# A nanobody against the HopJ type III effector protein

The target is the HopJ type III effector protein.

Target sequence: MAQELLAQLQAGTAKFSDVLAYIEARYQHTPTAFQNGAQQNAATENQGSAKVFSFAKLQGLDQAQTLSLFAEHYASVLATPEGTDHQNIRQFMQNGWDGVKFEGQALTEK

Starting nanobody, numbered sequentially rather than by an antibody scheme: QVQLVESGGGLVQAEGSLRLSCLVSGDIGFMYSLGWYRQAPGKQREFVARIFFTGTITYADSVRGRFTISKDNSKKTLYLQMGSLQPEDTAVYYCRLLAFGNYWGQGTQVTVSS

Predicted structure:
């Protein structure tokens, strides 16, 4: 399921907006709060990340595959290792799936 | 299961050259940053050079024009070619991988005598 999307990301032909569109075509999103390492995300915050993490979990993706779904944003973090932006990416790099806890279901199948 | 092993350090005279290697083992994915850092006695670890998965290369100003970073994908090895070495280049040099995790080698000593 996610393998076509991952192949496009590896080829450099998909952007983060394409990842979100792929998820939104298949899932109904409900704004949902979640913890990611030290980053606390309210239901009104970072819902693009909520979609990516929820989708990746449902698809059984590992840490590396999940990070690749952030596309150019993950590349930006890799280019700025001392930076403090994109905390959901940086926290997931540090803690992986063990640091991610949702307060409900962010994605349900259409 | 990702491991970084540096080699190639040693003692060299000023104006000399040395080539460091870093063998990268394990699956690191297709998005990553590989680089070299160094730490001189009594100083903080500092950036030297890095190469991104896109091929983009960045150098610290202090080594630009003297050091060259490269990668051999078939050997899974990162290199640092160091030329025009000076006593202030004396340090422990560390290989770093930034990918889904942050990985460091154990370091290799470079000593430049005057």
């Amino acid at each position: 399921m996610a393998q076509e999307l991952l192949a496009q990301l590896q080829a450099g032909t998909a952007k983060f907006s394409d990842v979100l569109a792929y998820i939104e075509a298949r899932y109904q999103h409900t704004p949902t709060a979640f913890q990611n390492g030290a980053q606390q995300n309210a239901a009104t915050e970072n819902q693009g990340s909520a979609k990516v993490f929820s989708f990746a979990k449902l698809q059984g993706l590992d840490q590396a595959q999940t990070l690749s779904l952030f596309a150019e944003h993950y590349a930006s973090v890799l280019a700025t290792p001392e930076g403090t932006d994109h905390q959901n990416i940086r926290q997931f790099m540090q803690n992986g799936w063990d640091g991610v806890k949702f307060e409900g279901q962010a994605l349900t199948e259409k | 299961q990702v491991q970084l092993v540096e080699s190639g350090g040693g003692l060299v005279q000023a104006e000399g050259s040395l080539r460091l290697s870093c063998l990268v083992s394990g699956d690191i994915g297709f998005m990553y940053s590989l680089g070299w850092y160094r730490q001189a006695p009594g100083k903080q670890r500092e950036f030297v050079a890095r190469i991104f998965f896109t091929g983009t290369i960045t150098y610290a100003d202090s080594v630009r024009g003297r050091f060259t970073i490269s990668k051999d994908n078939s050997k899974k090895t990162l290199y640092l070619q160091m030329g025009s070495l000076q006593p202030e280049d004396t340090a422990v040099y560390y290989c770093r991988l930034l990918a889904f995790g942050n990985y460091w080698g154990q370091g290799t000593q470079v000593t430049v005598s005057s």

Every structure and binding change here is a computer prediction, not a measurement.

## CDR1 and its neighbors

Trial 1 makes F30Y and G101Y in the starting design, and predicted affinity drops far below that of the incumbent, the best design so far. The binder's Phe30 rests against Leu9, Gln10 and Ser68 on the target's helices, while its Gly101, in CDR3, only grazes target Met93. The variant adds a hydroxyl at one site and a whole ring at the other, but the model cannot place it reliably, so its new contacts are unknown.

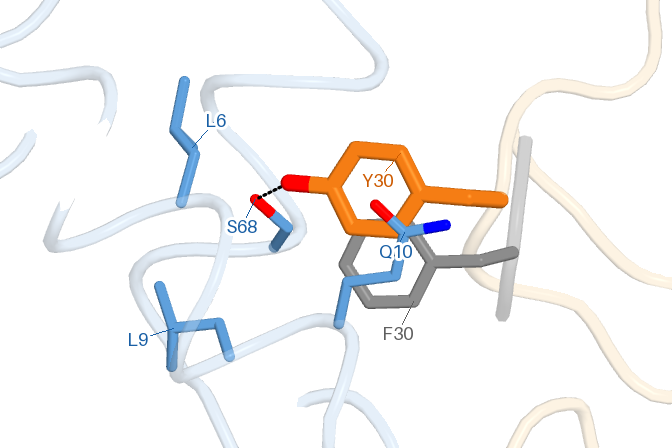
F30Y near target Leu9, Gln10 and Ser68, with the old side chain gray, the new one orange and target residues blue. Dashes in these pictures mark polar contacts in a single prediction; the text goes by what most predictions agree on, which may be fewer bonds.

Trial 2 pairs F30Y with S33N, and the model says the interface weakens sharply. The binder's Ser33, at the fringe of target Leu78, becomes a larger polar residue beside a hydrocarbon side chain. Again the binding geometry is uncertain. Tyr30 is common to both setbacks, which makes it a suspect, though it is never tested alone.

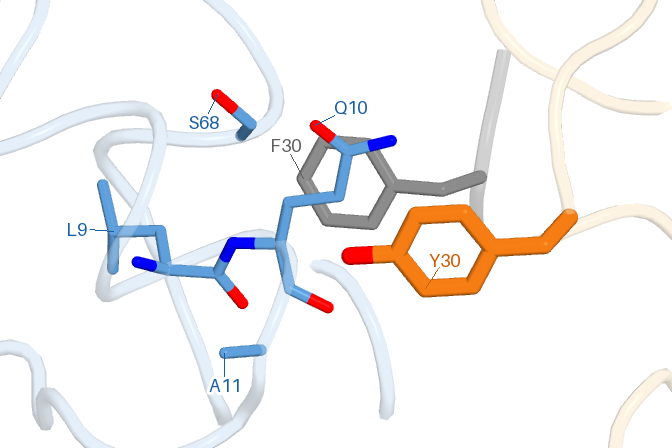
F30Y among target Leu9, Gln10, Ala11 and Ser68.

Swap in M31F and G101R for trial 3, and the nanobody is expected to be a much weaker binder. Its Met31 lies across target Ser68, Tyr74 and Ala75. A rigid ring may fit there less easily than flexible methionine, but without a dependable structure that effect cannot be separated from the new charge at binder position 101.

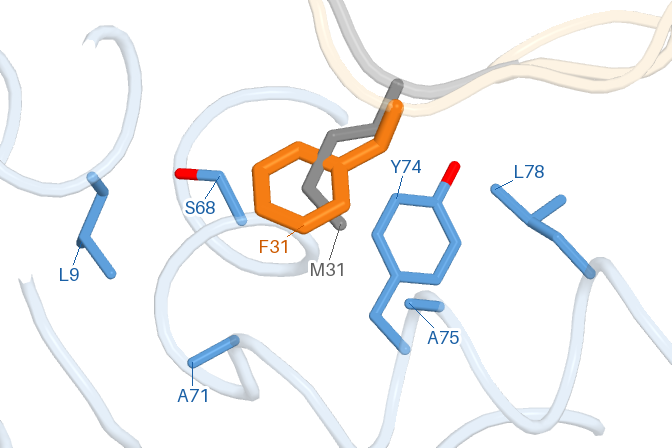
M31F beside target Ser68, Ala71, Tyr74 and Ala75.

For trial 4, S33L with F52L, the model reports badly impaired binding. The binder's Ser33 and its CDR2 residue Phe52 face adjacent target residues, Leu78 and Ala79. Leucines look chemically reasonable on this nonpolar stretch, yet no convincing complex emerges, and the starting contacts do not explain why.

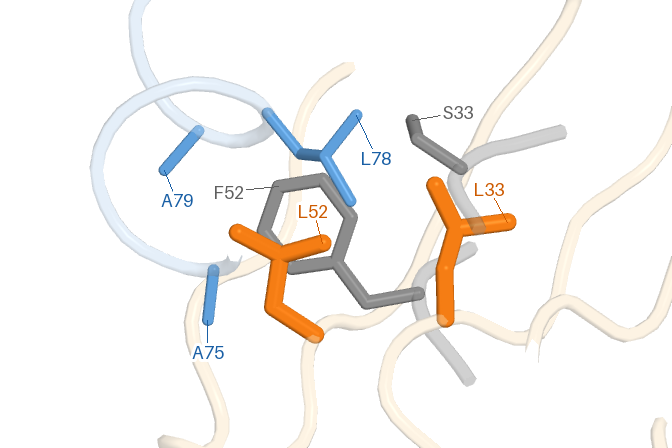
F52L and S33L near target Ala75, Leu78 and Ala79.

## The loops around target Tyr74 and Leu78

Trial 5, A99G with G101R, likely binds far more loosely than the incumbent. The binder's Ala99 hydrogen-bonds through its backbone to target Tyr74. Glycine keeps those backbone atoms but adds flexibility, which might unsettle CDR3. The model is too unsure of the complex to show whether it does.

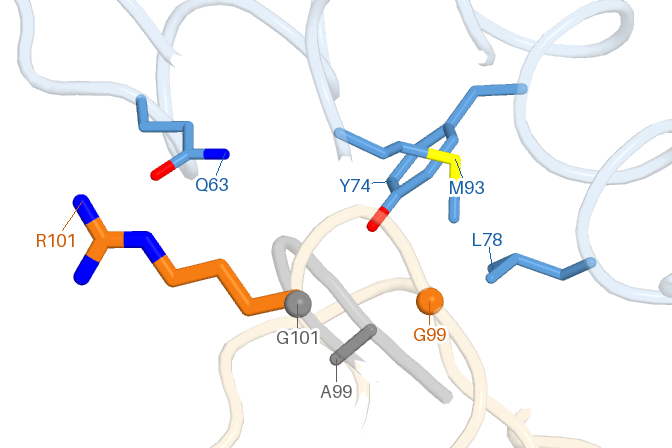
A99G and G101R, overlaid on the earlier design's pose, near target Gln63, Tyr74, Leu78 and Met93.

Evaluating A99D with G101L in trial 6 suggests much poorer binding. The same two binder positions now bring a negative charge and a branched side chain toward target Tyr74 and Met93. Shielding aspartate from water could be costly, but the placement is again unreliable.

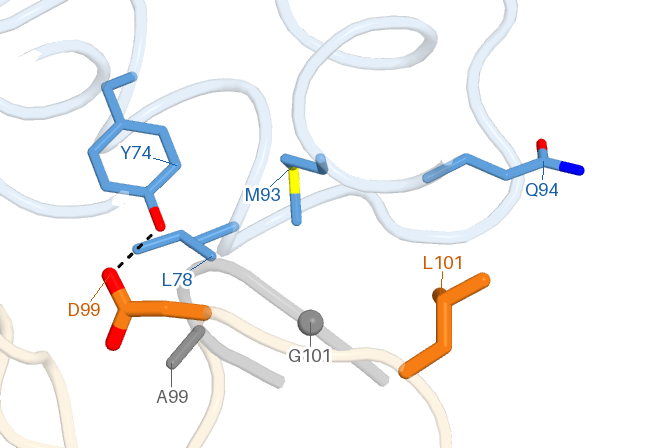
A99D and G101L near target Tyr74, Leu78, Met93 and Gln94.

Trial 7 combines F52Y, R96K, A99Y and F100M, and computed affinity is far lower. The binder's Phe100 leans on target Gln63 and Ala64, with backbone hydrogen bonds to Gln63 and Tyr74, while its Arg96 sits at the margin of target Pro81 and Glu82. With so much of CDR3 rebuilt and no trustworthy geometry, no single substitution can be blamed.

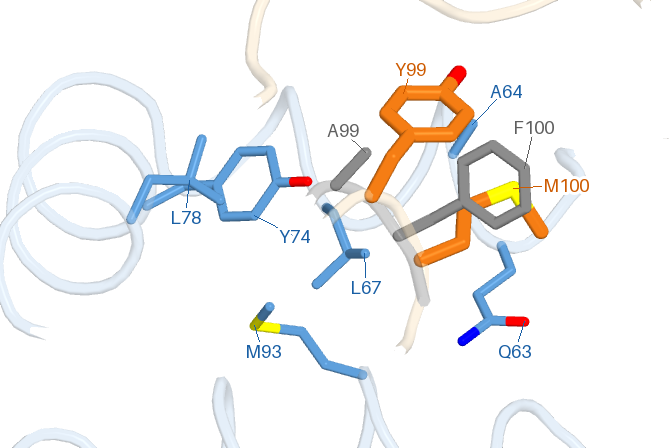
F100M and A99Y near target Gln63, Ala64, Leu67 and Tyr74.

In trial 8, the model says Y32I and F52M greatly weaken the interface. Both remove binder rings: Tyr32 brushes target Leu78, and Phe52 covers target Ala79. The replacements are hydrophobic, yet the nanobody finds no well-defined position. Tyr32 might help shape its own loop, a role that target contacts would not reveal.

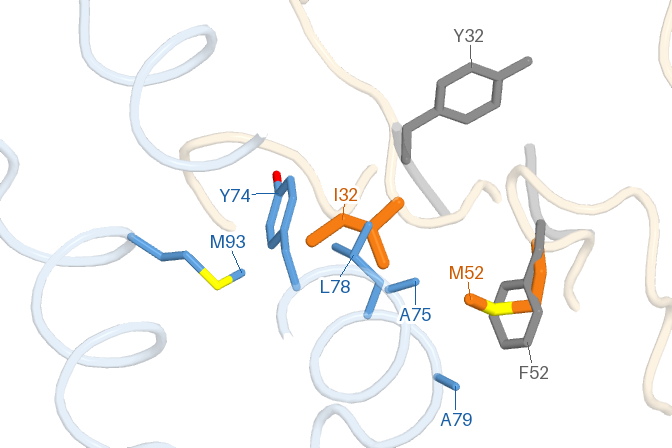
F52M and Y32I, overlaid on the earlier design's pose, near target Ala75, Leu78 and Ala79.

Put in Y32K and F100I for trial 9, and the predicted result is a far weaker binder. Lysine adds charge near target Leu78, and isoleucine branches close to the stretch of binder backbone that bonds to target Gln63 and Tyr74. Either could interfere, but the model offers no firm arrangement to inspect.

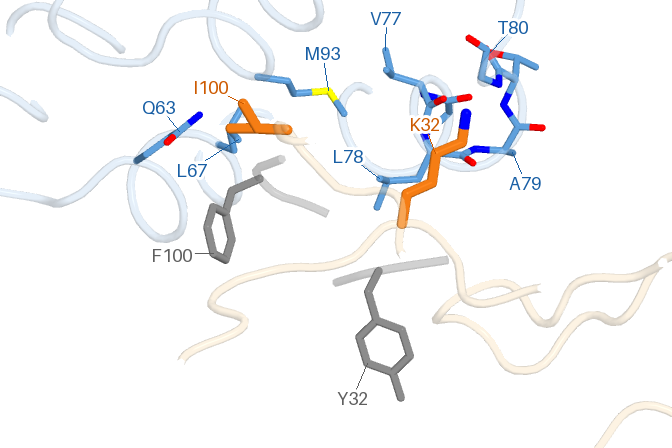
F100I and Y32K, overlaid on the earlier design's pose, near target Gln63, Leu67, Leu78 and Ala79.

The output for trial 10, with S33T, F52Y, L98K and F100D, is severely impaired predicted binding. The binder's Leu98 nestles against target Leu78, Pro81 and Met93, a greasy patch where lysine seems ill suited. That remains an inference, since the other substitutions accompany it and the complex is uncertain.

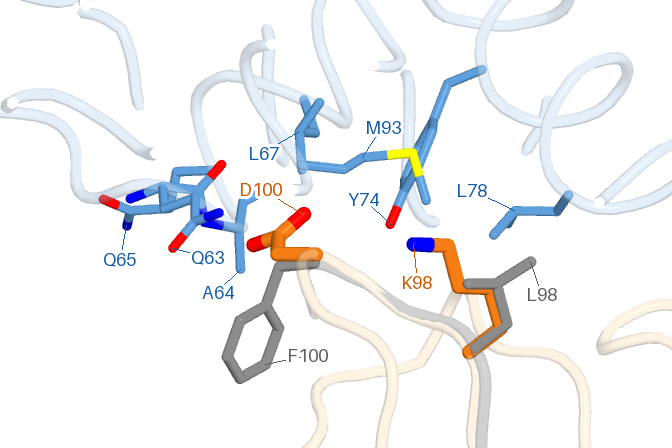
F100D and L98K, overlaid on the earlier design's pose, near target Gln63, Tyr74, Leu78 and Met93.

## CDR2 and the tip of CDR3

Trial 11, F52L with T56S, likely binds far more tightly than the starting design, and it becomes the incumbent. The binder's Leu52 meets target Ala79 just as phenylalanine did, and neither residue at binder position 56 holds a lasting contact. The contact changes lie nearby: binder Ser33 settles against target Leu78, and binder Arg50 gains a hydrogen bond to the backbone of target Ala79, although binder Met31 loses target Ala75.

A smaller residue at 52 may let its neighbors approach the helix, though T56S could contribute too. F52L also appeared in trial 4, so its value seems to depend on what accompanies it.

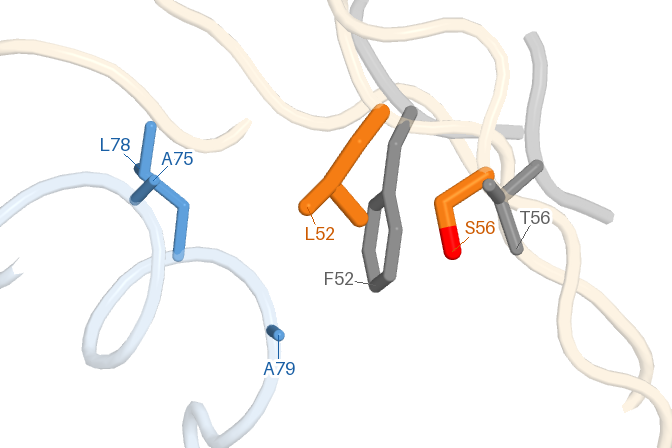
F52L and T56S, shown with target Ala75, Leu78 and Ala79.

Assessing F53Y and F100G in trial 12 suggests better binding, and both join the incumbent. The binder's Tyr53 keeps the old ring's contacts with target Ala75 and Leu78. Its Gly100 gives up target Gln63 and Ala64 but retains the backbone hydrogen bond to Tyr74. Binder Ala99 loses its own bond to Tyr74, while binder Met31 regains target Ala75.

Lost contacts, then, need not mean a worse prediction. Glycine may let the loop sit more comfortably, or tyrosine's hydroxyl may suit a partly exposed site; the trial cannot distinguish them.

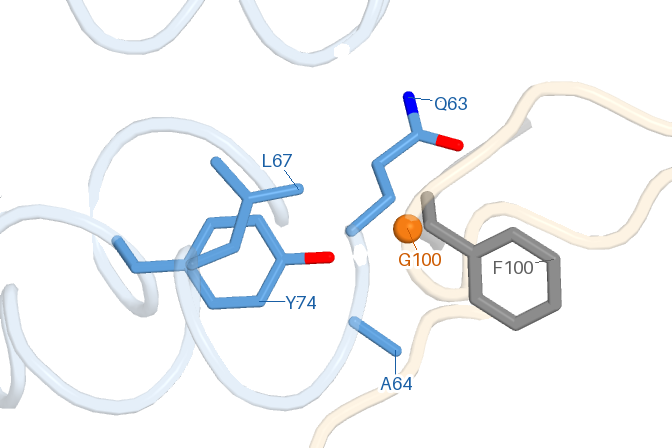
F100G near target Gln63, Ala64, Leu67 and Tyr74.

Trial 13 tries F30L and L52V, and modelled affinity is lower than the incumbent's. The binder's Leu30 reaches only target Gln10, letting go of Leu9 and Ser68, and its Met31 slips off target Ala75. Binder Val52 keeps leucine's contacts with target Leu78 and Ala79. New hydrogen bonds, from binder Ser33 to the target's Leu78 backbone and from the binder's Gly100 backbone to target Gln63, do not compensate. Reduced coverage by CDR1 is a plausible cause.

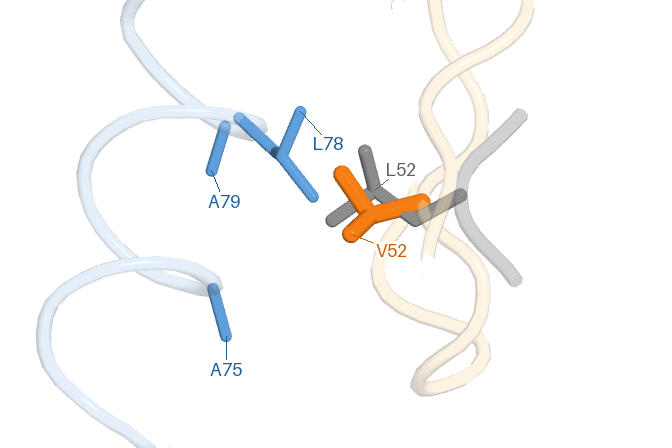
L52V beside target Ala75, Leu78 and Ala79.

The model says trial 14, Y53P with G100D, weakens the interface considerably. Binder Pro53 still meets target Leu78 but no longer Ala75. Binder Asp100 presses against target Gln63 and Ala64, and the backbone bond to Tyr74 disappears. Binder Leu52 also leaves target Leu78, and a salt bridge that the incumbent makes between binder Arg96 and target Glu82 breaks. Such scattered losses suggest that the nanobody shifts on the surface.

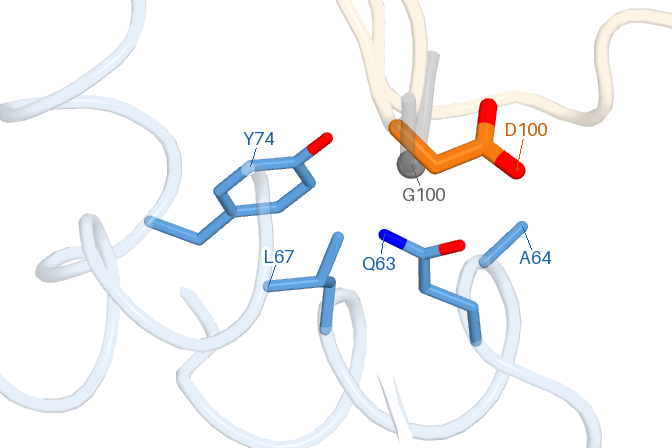
G100D near target Gln63, Ala64, Leu67 and Tyr74.

## Side chains along the target's helices

Swap in F30W, S33V, L98I and G101R for trial 15, and the nanobody ends up a stronger predicted binder, so all four are carried forward. Its Trp30 lies on target Leu9 and Gln10, though not Ser68. Binder Val33 offers target Leu78 a nonpolar partner in place of serine. Binder Ile98 keeps target Leu78 and Pro81 but releases Met93, and binder Leu52 loses Leu78.

A broader ring and a better hydrophobic match may explain the gain, although no substitution is isolated. Binder Arg101 only skims target Gln63 and Met93. It is tolerated here despite featuring in the setbacks of trials 3 and 5.

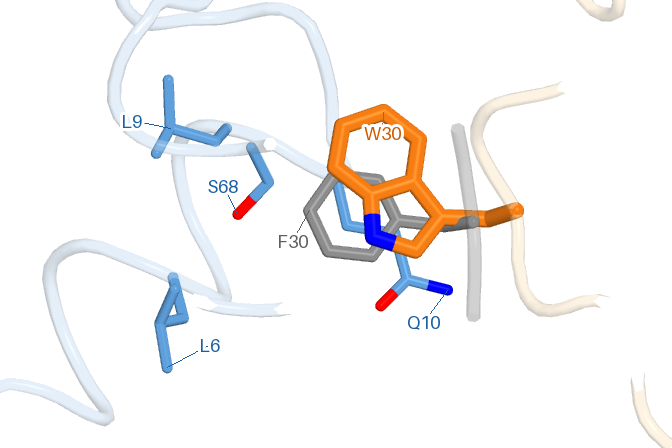
F30W among target Leu6, Leu9, Gln10 and Ser68.

For trial 16, V33M with L52R, the model reports impaired binding. Binder Met33 and Arg52 keep their respective contacts with target Leu78 and Ala79. Binder Tyr37 picks up target Glu82 and binder Ile98 reaches Met93, but binder Tyr53 loses Ala75. The longer side chains may nudge CDR2 aside, and alanine offers nothing to balance arginine's charge.

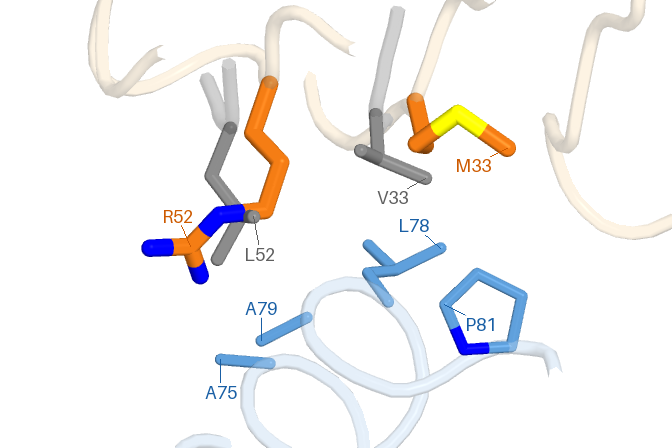
L52R and V33M near target Ala75, Leu78, Ala79 and Pro81.

Trial 17, with W30G, Y32F, Y53F and G100F, is likely far looser than the incumbent. It strips away the binder ring that covers target Leu9 and Gln10, removes two tyrosine hydroxyls and restores bulk at binder position 100. The model can no longer seat the nanobody with any certainty. Losing Trp30 is a natural suspect, but the other changes may share the blame.

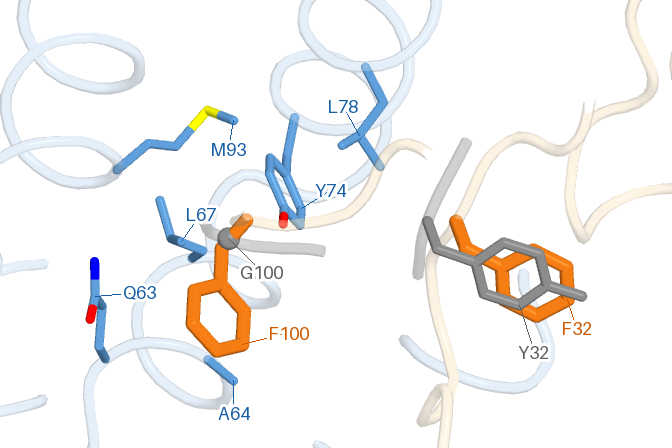
G100F and Y32F near target Gln63, Leu67, Tyr74 and Leu78.

Modelling L52V and G100V in trial 18 suggests much poorer binding. Binder Val52 still meets target Ala79. Binder Val100 touches target Gln63, Ala64 and Leu67 but forfeits the backbone bond to Tyr74. Binder Arg50 loses target Pro81, binder Tyr53 loses Leu78, and the salt bridge from binder Arg96 to target Glu82 breaks. As in trial 14, replacing Gly100 coincides with losses across the interface, perhaps because the new side chain displaces the loop.

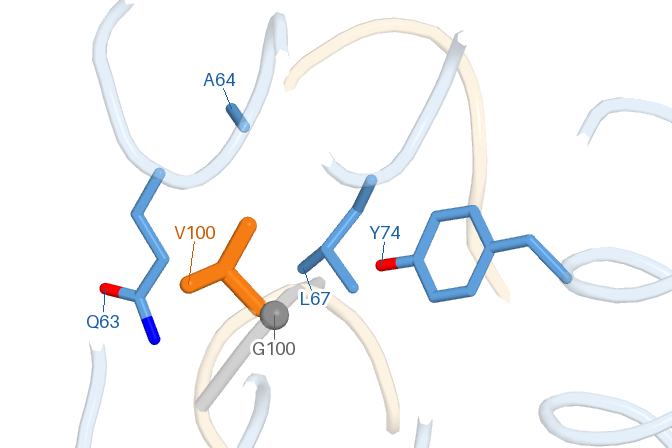
G100V near target Gln63, Ala64, Leu67 and Tyr74.

## What the target wants from a binder

The best design overall comes from trial 15 and carries F30W, S33V, F52L, F53Y, T56S, L98I, F100G and G101R. Its interface is modelled with confidence, and it is predicted to bind far better than the starting nanobody.

Final sequence: QVQLVESGGGLVQAEGSLRLSCLVSGDIGWMYVLGWYRQAPGKQREFVARILYTGSITYADSVRGRFTISKDNSKKTLYLQMGSLQPEDTAVYYCRLIAGRNYWGQGTQVTVSS

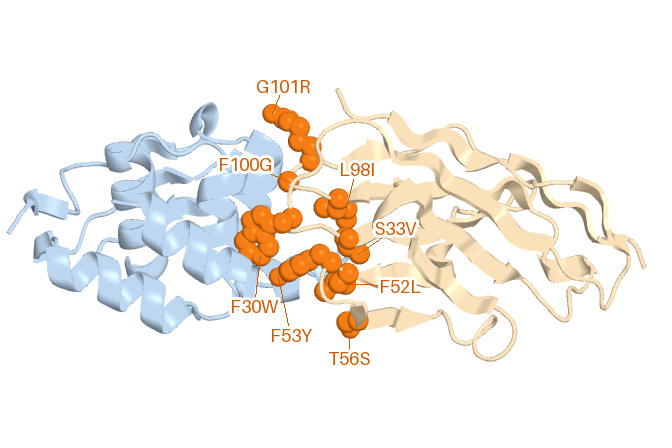
The whole final complex, with the target pale blue, the binder pale orange and side chains that differ from the start shown as orange spheres.

The predictions favor nonpolar coverage of the target's helical stretch from Tyr74 to Ala79, together with Pro81. On the binder, that means flexible Met31 over Ser68, Tyr74 and Ala75; compact Val33 and Ile98 against Leu78; medium-sized Leu52 on Ala79; and aromatic Tyr53 across Ala75 and Leu78. A large ring at binder position 30, tryptophan in the best design, covers target Leu9 and Gln10.

They also favor keeping the polar anchors: binder Arg50 bonded to the target's Ala79 backbone, binder Arg96 paired with target Glu82, and the backbone of binder Gly100 bonded to target Tyr74. Binder positions 56 and 101 make little direct contact.

The predictions argue against shrinking binder position 30 or putting tyrosine there, placing charge at 52 or 98, using proline at 53, and giving Gly100 a side chain again. Because every trial changes several residues, these preferences are best read as belonging to the combinations tried.